Designing a nanobody against a bacterial DUF2283 domain-containing protein

Target sequence: MRLLYDEHGDVLDVFFTEHESEVAKAGYELRKGIVLYLTAKMLPAQLTLVNYHRLTQLPAIHFDELAAHSGQIRKKLLRVVSTPPLSAILRIDPKTNYGHIMSPALLDVCVA

Starting nanobody (numbered sequentially along the chain): DVQLVESGGGLVQPGGSLRLSCAASESNFSAYPMAWYRQGPGEQRELVAVINRYGKTDYADSVKGRFTISRDNAKNMVYLLMSNLRPEDTAVYYCNRLNMGPWGQGTQVTVSS

Computed backbone of the complex, before any changes:
């Protein structure tokens, strides 16, 4: 995966290497400022974290927009976030829809 | 919340040009890729053009070489320059954050002689 960080906007973009050449077809906001972009086949293309440093400081994040999805869309989103590569970045409890950003050191390496 | 207001549509002859505008109301507009979609009568909404926050673009095959997407992050604006318009380009055009709600009302483009 490739990481691009905009210090001015505090925006971290994560691009997944197996899909780097594919254009994202849809965005799914998991909560305000955390957007998962998928291909037409529902494969991860990009994850965007707005206010990245603020997000990493929270002890728990409520993924309220993910919680608002239902049916097949929710099942597919939960599968994507619970498997690699997303599971290395986000940890979300599907019962409570609370979680946090995993491995801050991995994400912080690219901003230095 | 994001509000999106599309404008610049109208009636135009085949071969003509139009420039569509999309105004975004939220301060974090520059954080997201933006797209133009269109929906003809009785059709599903189709993706026409995408621009990411770094300026990289992509287009549907049906509009390549005729349409140009651009953005002005300082003004929270996205544009679609449409050239060499054809009757099949007739549709309501929408901008969006890659299929994330909410949607605006769109702007009607009608290409007819």
């Amino acid at each position: 995966m490739r990481l691009l960080y905009d210090e001015h906007g505090d925006v971290l973009d994560v691009f997944f290497t197996e899909h780097e050449s594919e254009v994202a077809k849809a965005g799914y906001e998991l909560r305000k400022g955390i957007v998962l972009y998928l291909t037409a086949k529902m494969l991860p293309a990009q994850l965007t974290l707005v206010n990245y440093h603020r997000l990493t400081q929270l002890p728990a994040i409520h993924f309220d927009e993910l919680a608002a999805h239902s049916g097949q869309i929710r099942k597919k989103l939960l599968r994507v976030v619970s498997t690699p590569p997303l599971s290395a970045i986000l940890r979300i409890d599907p019962k409570t829809n609370y979680g946090h950003i995993m491995s801050p050191a991995l994400l912080d390496v690219c901003v230095a | 919340d994001v509000q999106l207001v599309e404008s610049g549509g109208g009636l135009v002859q085949p071969g003509g040009s139009l420039r569509l505008s999309c105004a975004a109301s939220e301060s974090n507009f520059s954080a997201y890729p933006m797209a133009w979609y269109r929906q003809g009568p009785g059709e599903q909404r189709e993706l026409v053009a995408v621009i990411n926050r770094y300026g990289k673009t992509d287009y549907a095959d049906s509009v390549k070489g005729r349409f140009t997407i651009s953005r002005d992050n300082a003004k929270n604006m996205v544009y679609l320059l449409m050239s060499n318009l054809r009757p099949e380009d007739t549709a309501v055009y929408y901008c969006n954050r890659l299929n994330m709600g909410p949607w605006g009302q769109g702007t009607q483009v009608t290409v007819s002689s």

All structures and binding effects described here were predicted by computation, and none was measured.

1. The first candidate, Y54H, was expected to reduce affinity relative to the starting design, which remained the baseline. Y54, in the nanobody's CDR2, lay against target L4, D13 and F15 and hydrogen-bonded to D13. The histidine version could not be placed reliably on the target. A smaller, more polar ring may have been unable to cover the hydrophobic residues while also reaching the aspartate.

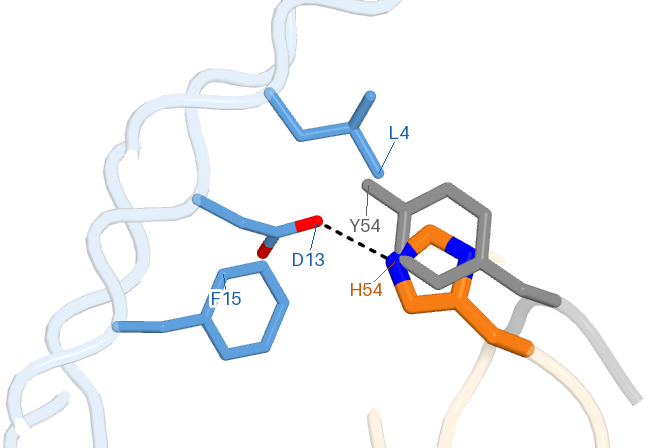
Y54H beside target L4, D13 and F15, with the old side chain in gray, the new one in orange and target residues in blue. Only one of the repeated predictions is pictured each time, with dashes for its possible hydrogen bonds; the text follows the consensus of the predictions, so the two can differ.

2. Y54N/L98V was predicted to destabilize the complex severely. Besides giving up the tyrosine ring, it shortened L98 in CDR3, which had touched target A26 and Y37 and made a backbone-to-backbone hydrogen bond with target G27. No dependable binding mode emerged. Both edits removed nonpolar surface, but their effects could not be separated.

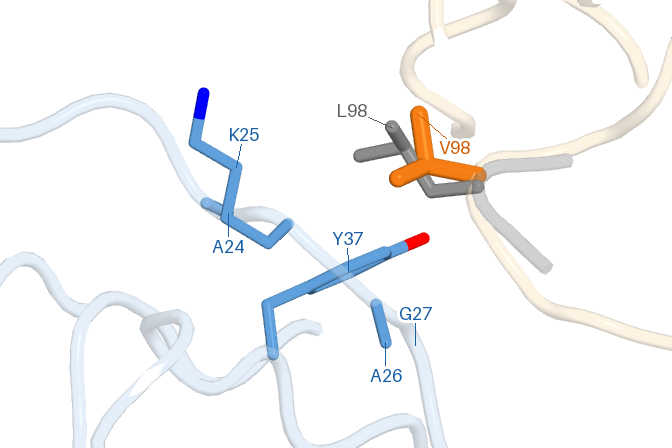
L98V near target A24, K25, A26, G27 and Y37, with the variant superimposed on the earlier design's pose.

3. With R53Q, the nanobody was expected to be a weaker binder. The CDR2 arginine had formed a salt bridge with target D6 and rested against target V11. The glutamine candidate's placement was uncertain, but losing a positive charge beside an acidic part of the target was a plausible cause.

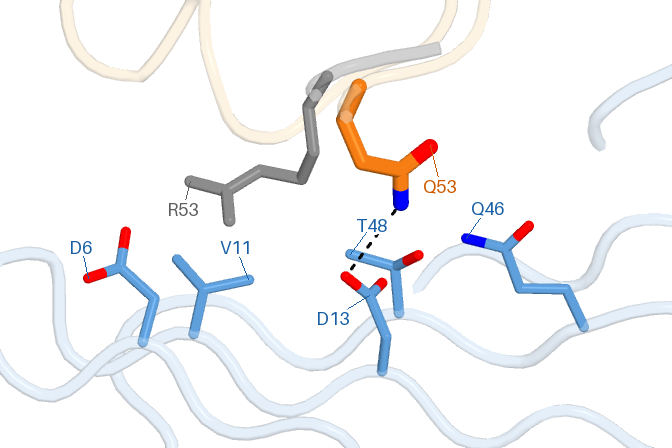
R53Q with target D6, V11, D13, Q46 and T48.

4. Y32F/L98Y was expected to reduce affinity sharply. Y32, in CDR1, had covered target V35 and V50, a job that phenylalanine could in principle also do. Tyrosine at 98 was the larger chemical change and might have crowded the space by target A26 and Y37. With no trustworthy model of this complex, that remained a guess.

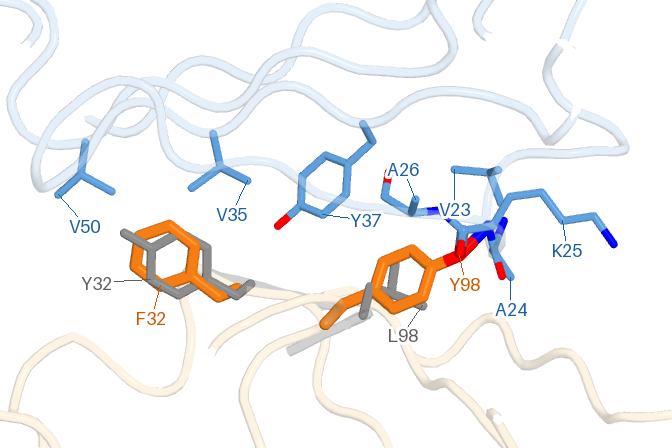
Y32F/L98Y among target V23, A24, K25, A26, V35, Y37 and V50.

5. N28R was predicted to stabilize the complex, and it became the baseline. The original CDR1 asparagine had no consistent contact with the target. Arginine reached target V50 and hydrogen-bonded to target N51 and the backbone of target G9. Its length and hydrogen-bond donors apparently put an idle position to use.

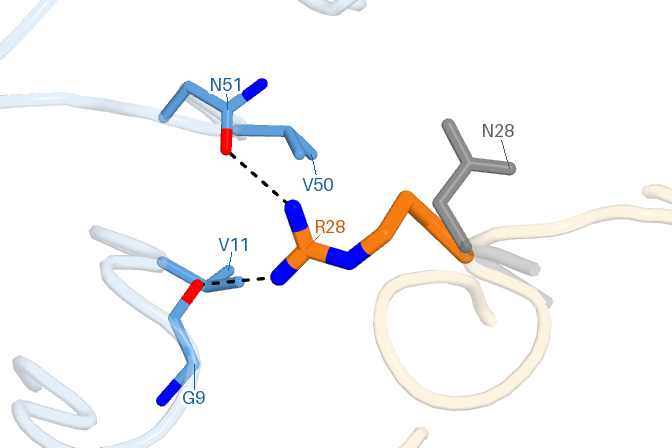
N28R with target G9, V11, V50 and N51.

6. The candidate R28N/Y32I/Y54S was expected to be a far weaker binder. The restored N28 touched only target V11, I32 merely grazed target Y37, and S54 made no lasting contact. The nanobody also shifted. Its A31 met target D13 and Q46, while its R53 left target D6 and V11 and ended up near the like charge of target R2. Removing the arginine and both aromatic rings together probably left too little to hold the original orientation.

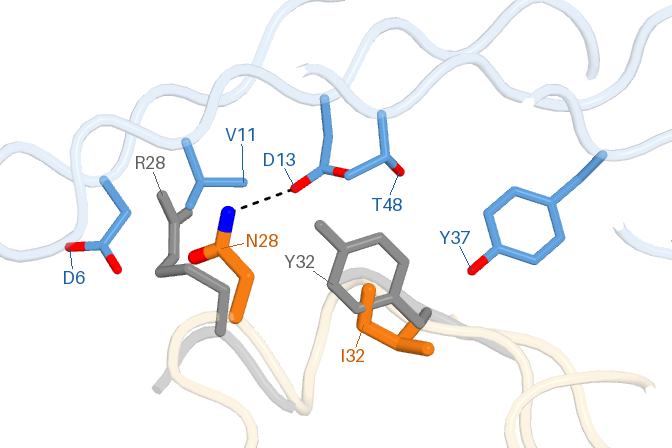
R28N/Y32I near target D6, V11, D13, Y37 and T48, with the old binder superimposed on the new pose.

7. A large drop in affinity was expected from R28K/Y32L/Y54E, for which no credible pose was found. Lysine kept the charge at 28 but offered less hydrogen-bonding reach, and leucine replaced the flat ring over target V35 and V50. Glutamate at 54 would have brought a negative charge toward target D13. Any of these could have contributed.

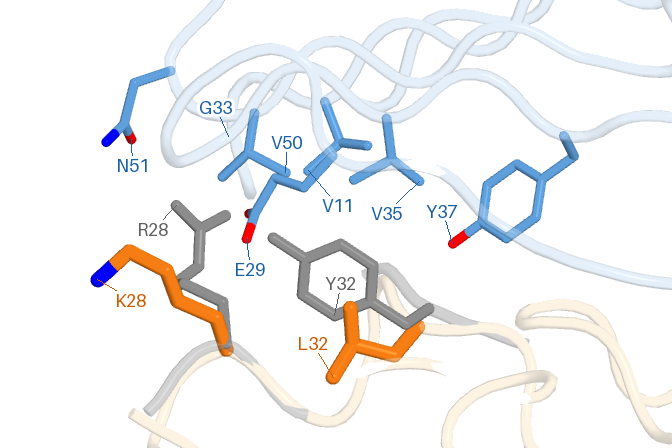
R28K/Y32L near target V11, E29, G33, V35, Y37, V50 and N51, with the variant overlaid on the earlier design's pose.

8. P33M was expected to enhance affinity and was carried forward. The CDR1 proline had touched only target Y37. Methionine kept that contact, extended to target A24 and formed a backbone hydrogen bond with Y37, while nanobody L98 picked up target K25. The benefit may have come from both the longer nonpolar side chain and the backbone NH, which proline lacks.

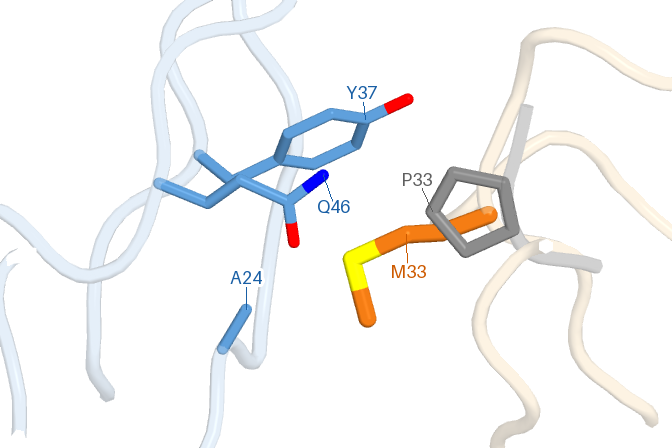
P33M with target A24, Y37 and Q46.

9. R28P/R97W/L98F was predicted to destabilize the complex greatly. P28 lost the arginine's interactions with target G9, V50 and N51. In CDR3, W97 gave up a salt bridge to target E29 and found no new partner, although nanobody Y32 now hydrogen-bonded to E29. F98 still lay along target A24, K25, A26 and Y37, but the backbone bond to target G27 was gone. With losses at every edited position, no single edit could be blamed.

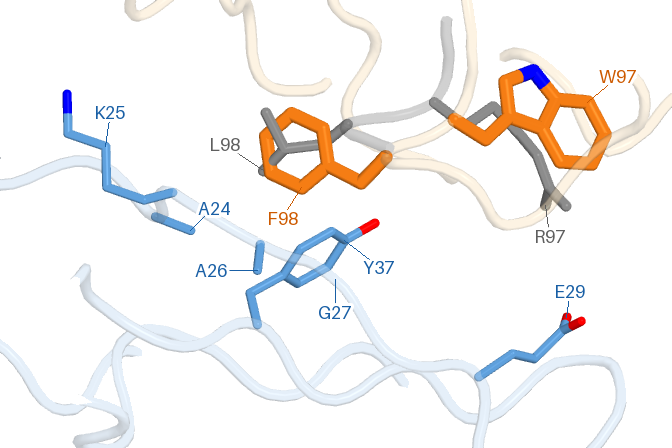
R97W/L98F with target A24, K25, A26, G27, E29 and Y37.

10. R53K/D58N gave what was expected to be a stronger binder, and both edits entered the baseline. K53 formed a salt bridge with target D13 in place of the arginine's contacts with D6 and V11. N58, also in CDR2, stayed against target V23 but lost the aspartate's salt bridge to target K25. Elsewhere, nanobody M33 gained target Q46, and nanobody Y54 lost its close packing against D13. These trades did not clearly explain the gain, though position 53 remained positive and paired with an aspartate.

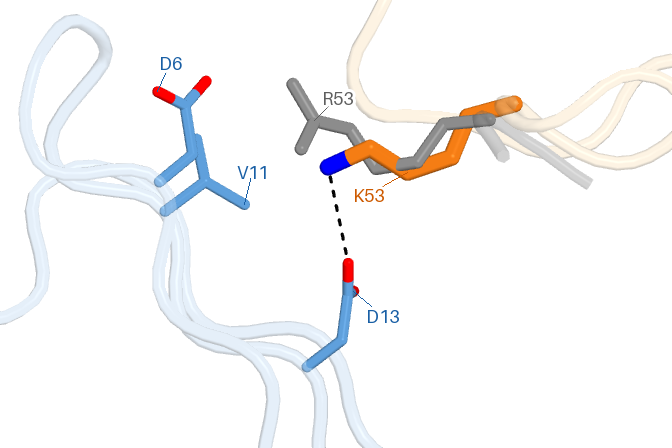
R53K with target D6, V11 and D13.

11. M100I was expected to leave affinity essentially unchanged, so the baseline stood. The CDR3 methionine had touched target G27, Y28, E29 and V35, and isoleucine kept all but Y28. This patch seemed to accept either a flexible or a branched hydrophobic side chain.

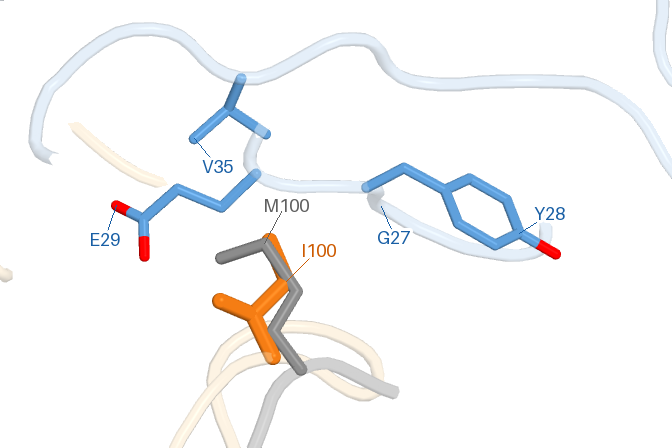
M100I with target G27, Y28, E29 and V35.

12. For M33D, the prediction was a strongly destabilized complex. Methionine had fitted against target A24, Y37 and Q46, whereas the aspartate candidate had no well-defined pose. Aspartate still has a backbone NH, so the likelier problem was a short, charged side chain on a largely nonpolar surface, where it would shed water without finding a countercharge.

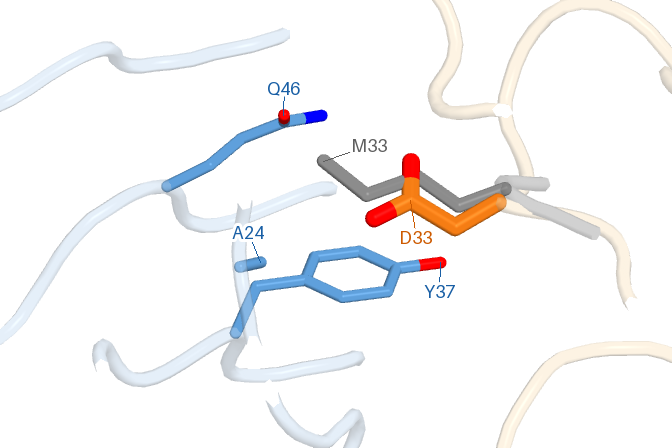
M33D with target A24, Y37 and Q46.

13. Y32F/M100I was expected to bind about as well as the baseline and was not adopted. F32 retained target V35 and V50 and added T48, while I100 behaved as it had alone. The tyrosine hydroxyl therefore looked dispensable in this background. That also pointed to L98Y as the more damaging edit in candidate 4, although the baseline had changed since then.

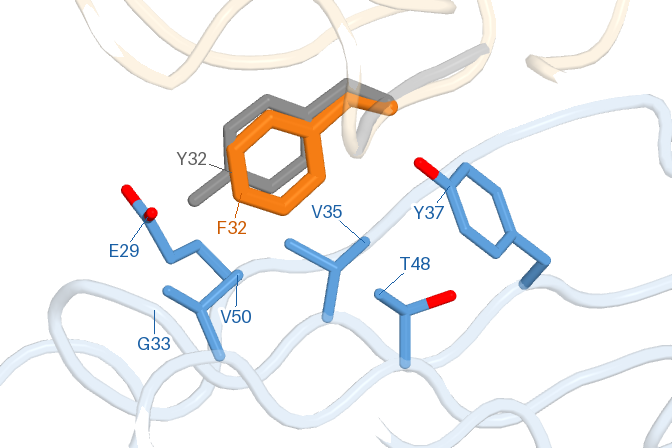
Y32F with target E29, G33, V35, Y37, T48 and V50.

14. S30Y was predicted to make no appreciable difference to the stability of the complex, and the baseline kept its serine. That CDR1 residue had not engaged the target consistently, whereas tyrosine reached target V11. There was evidently room for a ring, but the added contact brought no clear benefit.

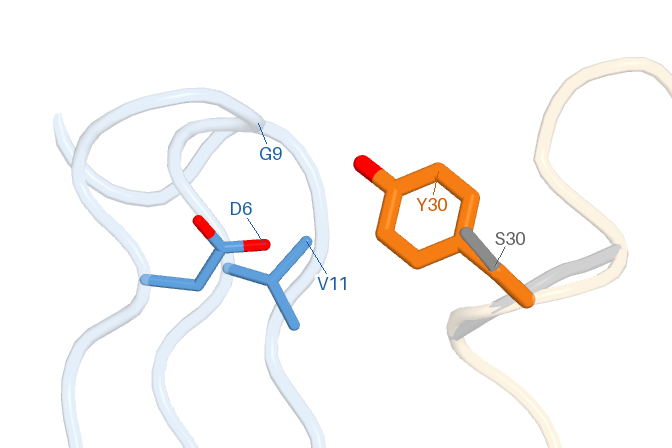
S30Y with target D6, G9 and V11.

15. R28Y/Y32D was expected to yield a much weaker binder. Its position on the target could not be established. The edits removed the arginine that had bonded to target G9 and N51 and swapped the ring over target V35 and V50 for a carboxylate. Placing a charge against those valines seemed especially unfavorable, but neither edit was tested alone.

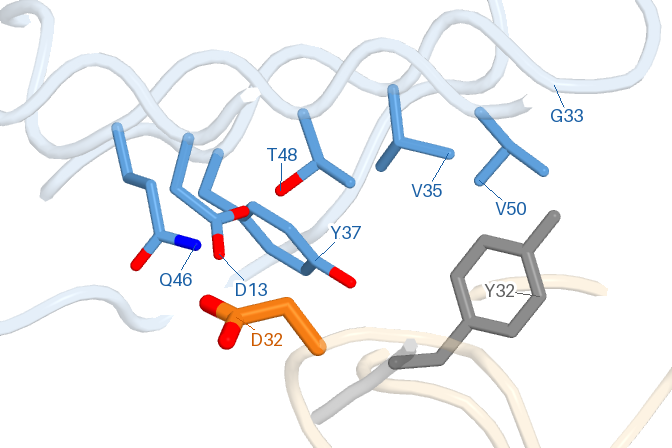
Y32D near target D13, G33, V35, Y37, Q46, T48 and V50, with the variant overlaid on the earlier design's pose.

16. T57A/R97Y/M100I was expected to enhance affinity, and all three edits joined the baseline. Position 57, in CDR2, had no persistent target contact before or after, and Y97 lost the arginine's salt bridge to target E29 without making a contact of its own. Nanobody R28 took over that salt bridge, leaving target G9, V50 and N51, and nanobody Y32 now leaned against E29 and hydrogen-bonded to it. I100 again touched target G27, E29 and V35. Because M100I had been neutral alone, the gain probably involved the other edits. One reading was that removing R97 freed E29 for CDR1, although Y32 had also found E29 in candidate 9, which fared poorly.

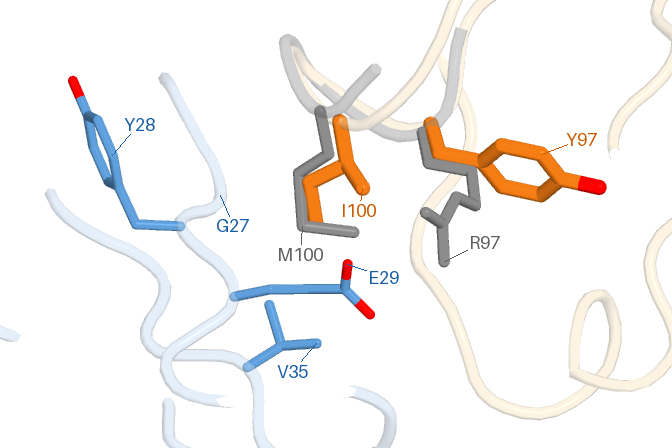
R97Y/M100I with target G27, Y28, E29 and V35.

17. On its own, Y32G was predicted to destabilize the complex markedly. By this point the tyrosine lay against target E29 and V35 and hydrogen-bonded to E29 and the backbone of target G33. Glycine only brushed target Y37. The losses spread to other loops, as nanobody Y54, N99 and I100 lost packing against target D13, A26 and E29, respectively. The ring thus appeared to help seat the whole interface.

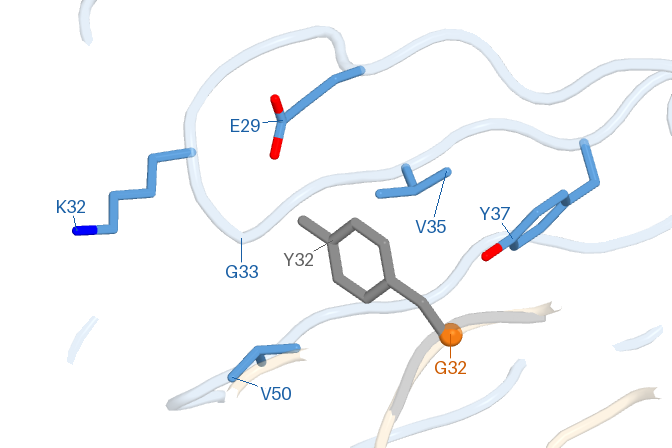
Y32G with target E29, K32, G33, V35, Y37 and V50.

18. A31Y/Y32H/N58V was expected to reduce affinity substantially. In CDR1, Y31 touched target V50 where alanine had touched V11, and H32 made only glancing contact with target E29, V35 and Y37, without the tyrosine's hydrogen bonds. V58 met target E22 instead of V23. Nanobody K53 switched from target D6, its partner in the current baseline, to D13, while framework L47 lost target K25 and nanobody I100 lost target V35. Weaker contact at 32 was a reasonable suspect, but the other edits could have shared the blame.

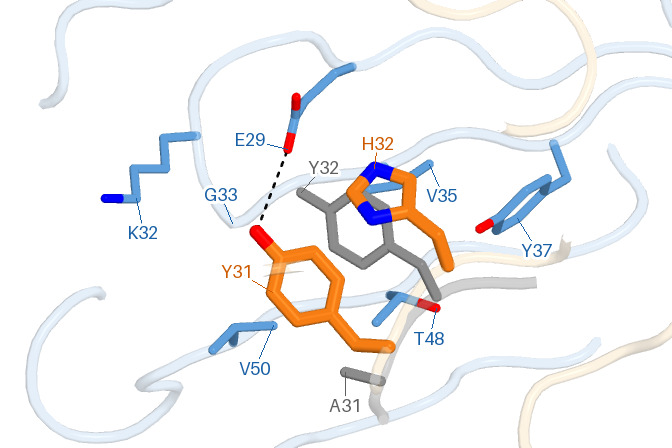
A31Y/Y32H with target E29, K32, G33, V35, Y37, T48 and V50.

19. K53D was expected to make the nanobody a weaker binder. The charge reversal removed the salt bridge to target D6 and placed a carboxylate close to target D13. Nanobody R28 also lost its salt bridge to target E29, and nanobody L47 lost target K25. Together with R53Q, this suggested that the acidic patch favored a positive partner.

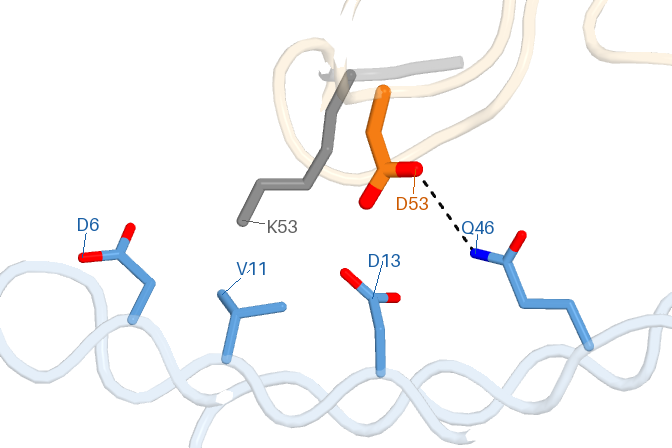
K53D with target D6, V11, D13 and Q46.

The best design overall was candidate 16, which carried N28R/P33M/R53K/T57A/D58N/R97Y/M100I relative to the start. It had a confidently modelled interface and was expected to be a far stronger binder than the starting nanobody.

Final sequence: DVQLVESGGGLVQPGGSLRLSCAASESRFSAYMMAWYRQGPGEQRELVAVINKYGKANYADSVKGRFTISRDNAKNMVYLLMSNLRPEDTAVYYCNYLNIGPWGQGTQVTVSS

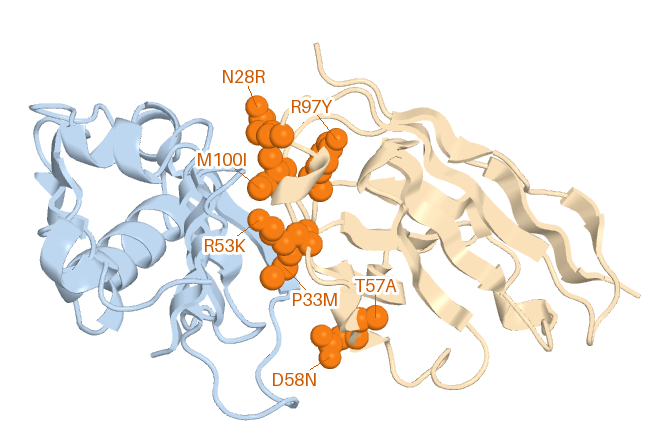
The whole final complex, with the target in pale blue, the nanobody in pale orange and the side chains that differ from the start as orange spheres.

For this target, the predictions favored a core of aromatic and hydrophobic side chains drawn from all three CDRs. Nanobody position 32 needed a sizeable ring over target V35. Phenylalanine was tolerated in an earlier background, while tyrosine could also hydrogen-bond to target E29 and G33. Position 33 did best with methionine, which reached target A24, Y37 and Q46 and allowed a backbone hydrogen bond. Tyrosine at 54 suited the mixed surface of target L4 and D13. Leucine at 98 lay along target A24 to A26 and Y37, with its backbone bonded to G27, and either methionine or isoleucine served at 100.

Around that core, the predictions favored positive charges facing the target's acidic residues: lysine or arginine at nanobody position 53 for target D6 or D13, and arginine at 28, which ultimately paired with target E29. A positive charge at 97 was not required, and a ring at 30 added no clear benefit.

The clearest things to avoid, each predicted to weaken binding as a lone edit, were glycine at nanobody position 32, aspartate at 33, histidine at 54, and glutamine or aspartate at 53. Every candidate that replaced L98 or put a nonaromatic residue at 54 also had much lower predicted affinity, though always alongside other edits, so the predictions favored leaving both residues in place.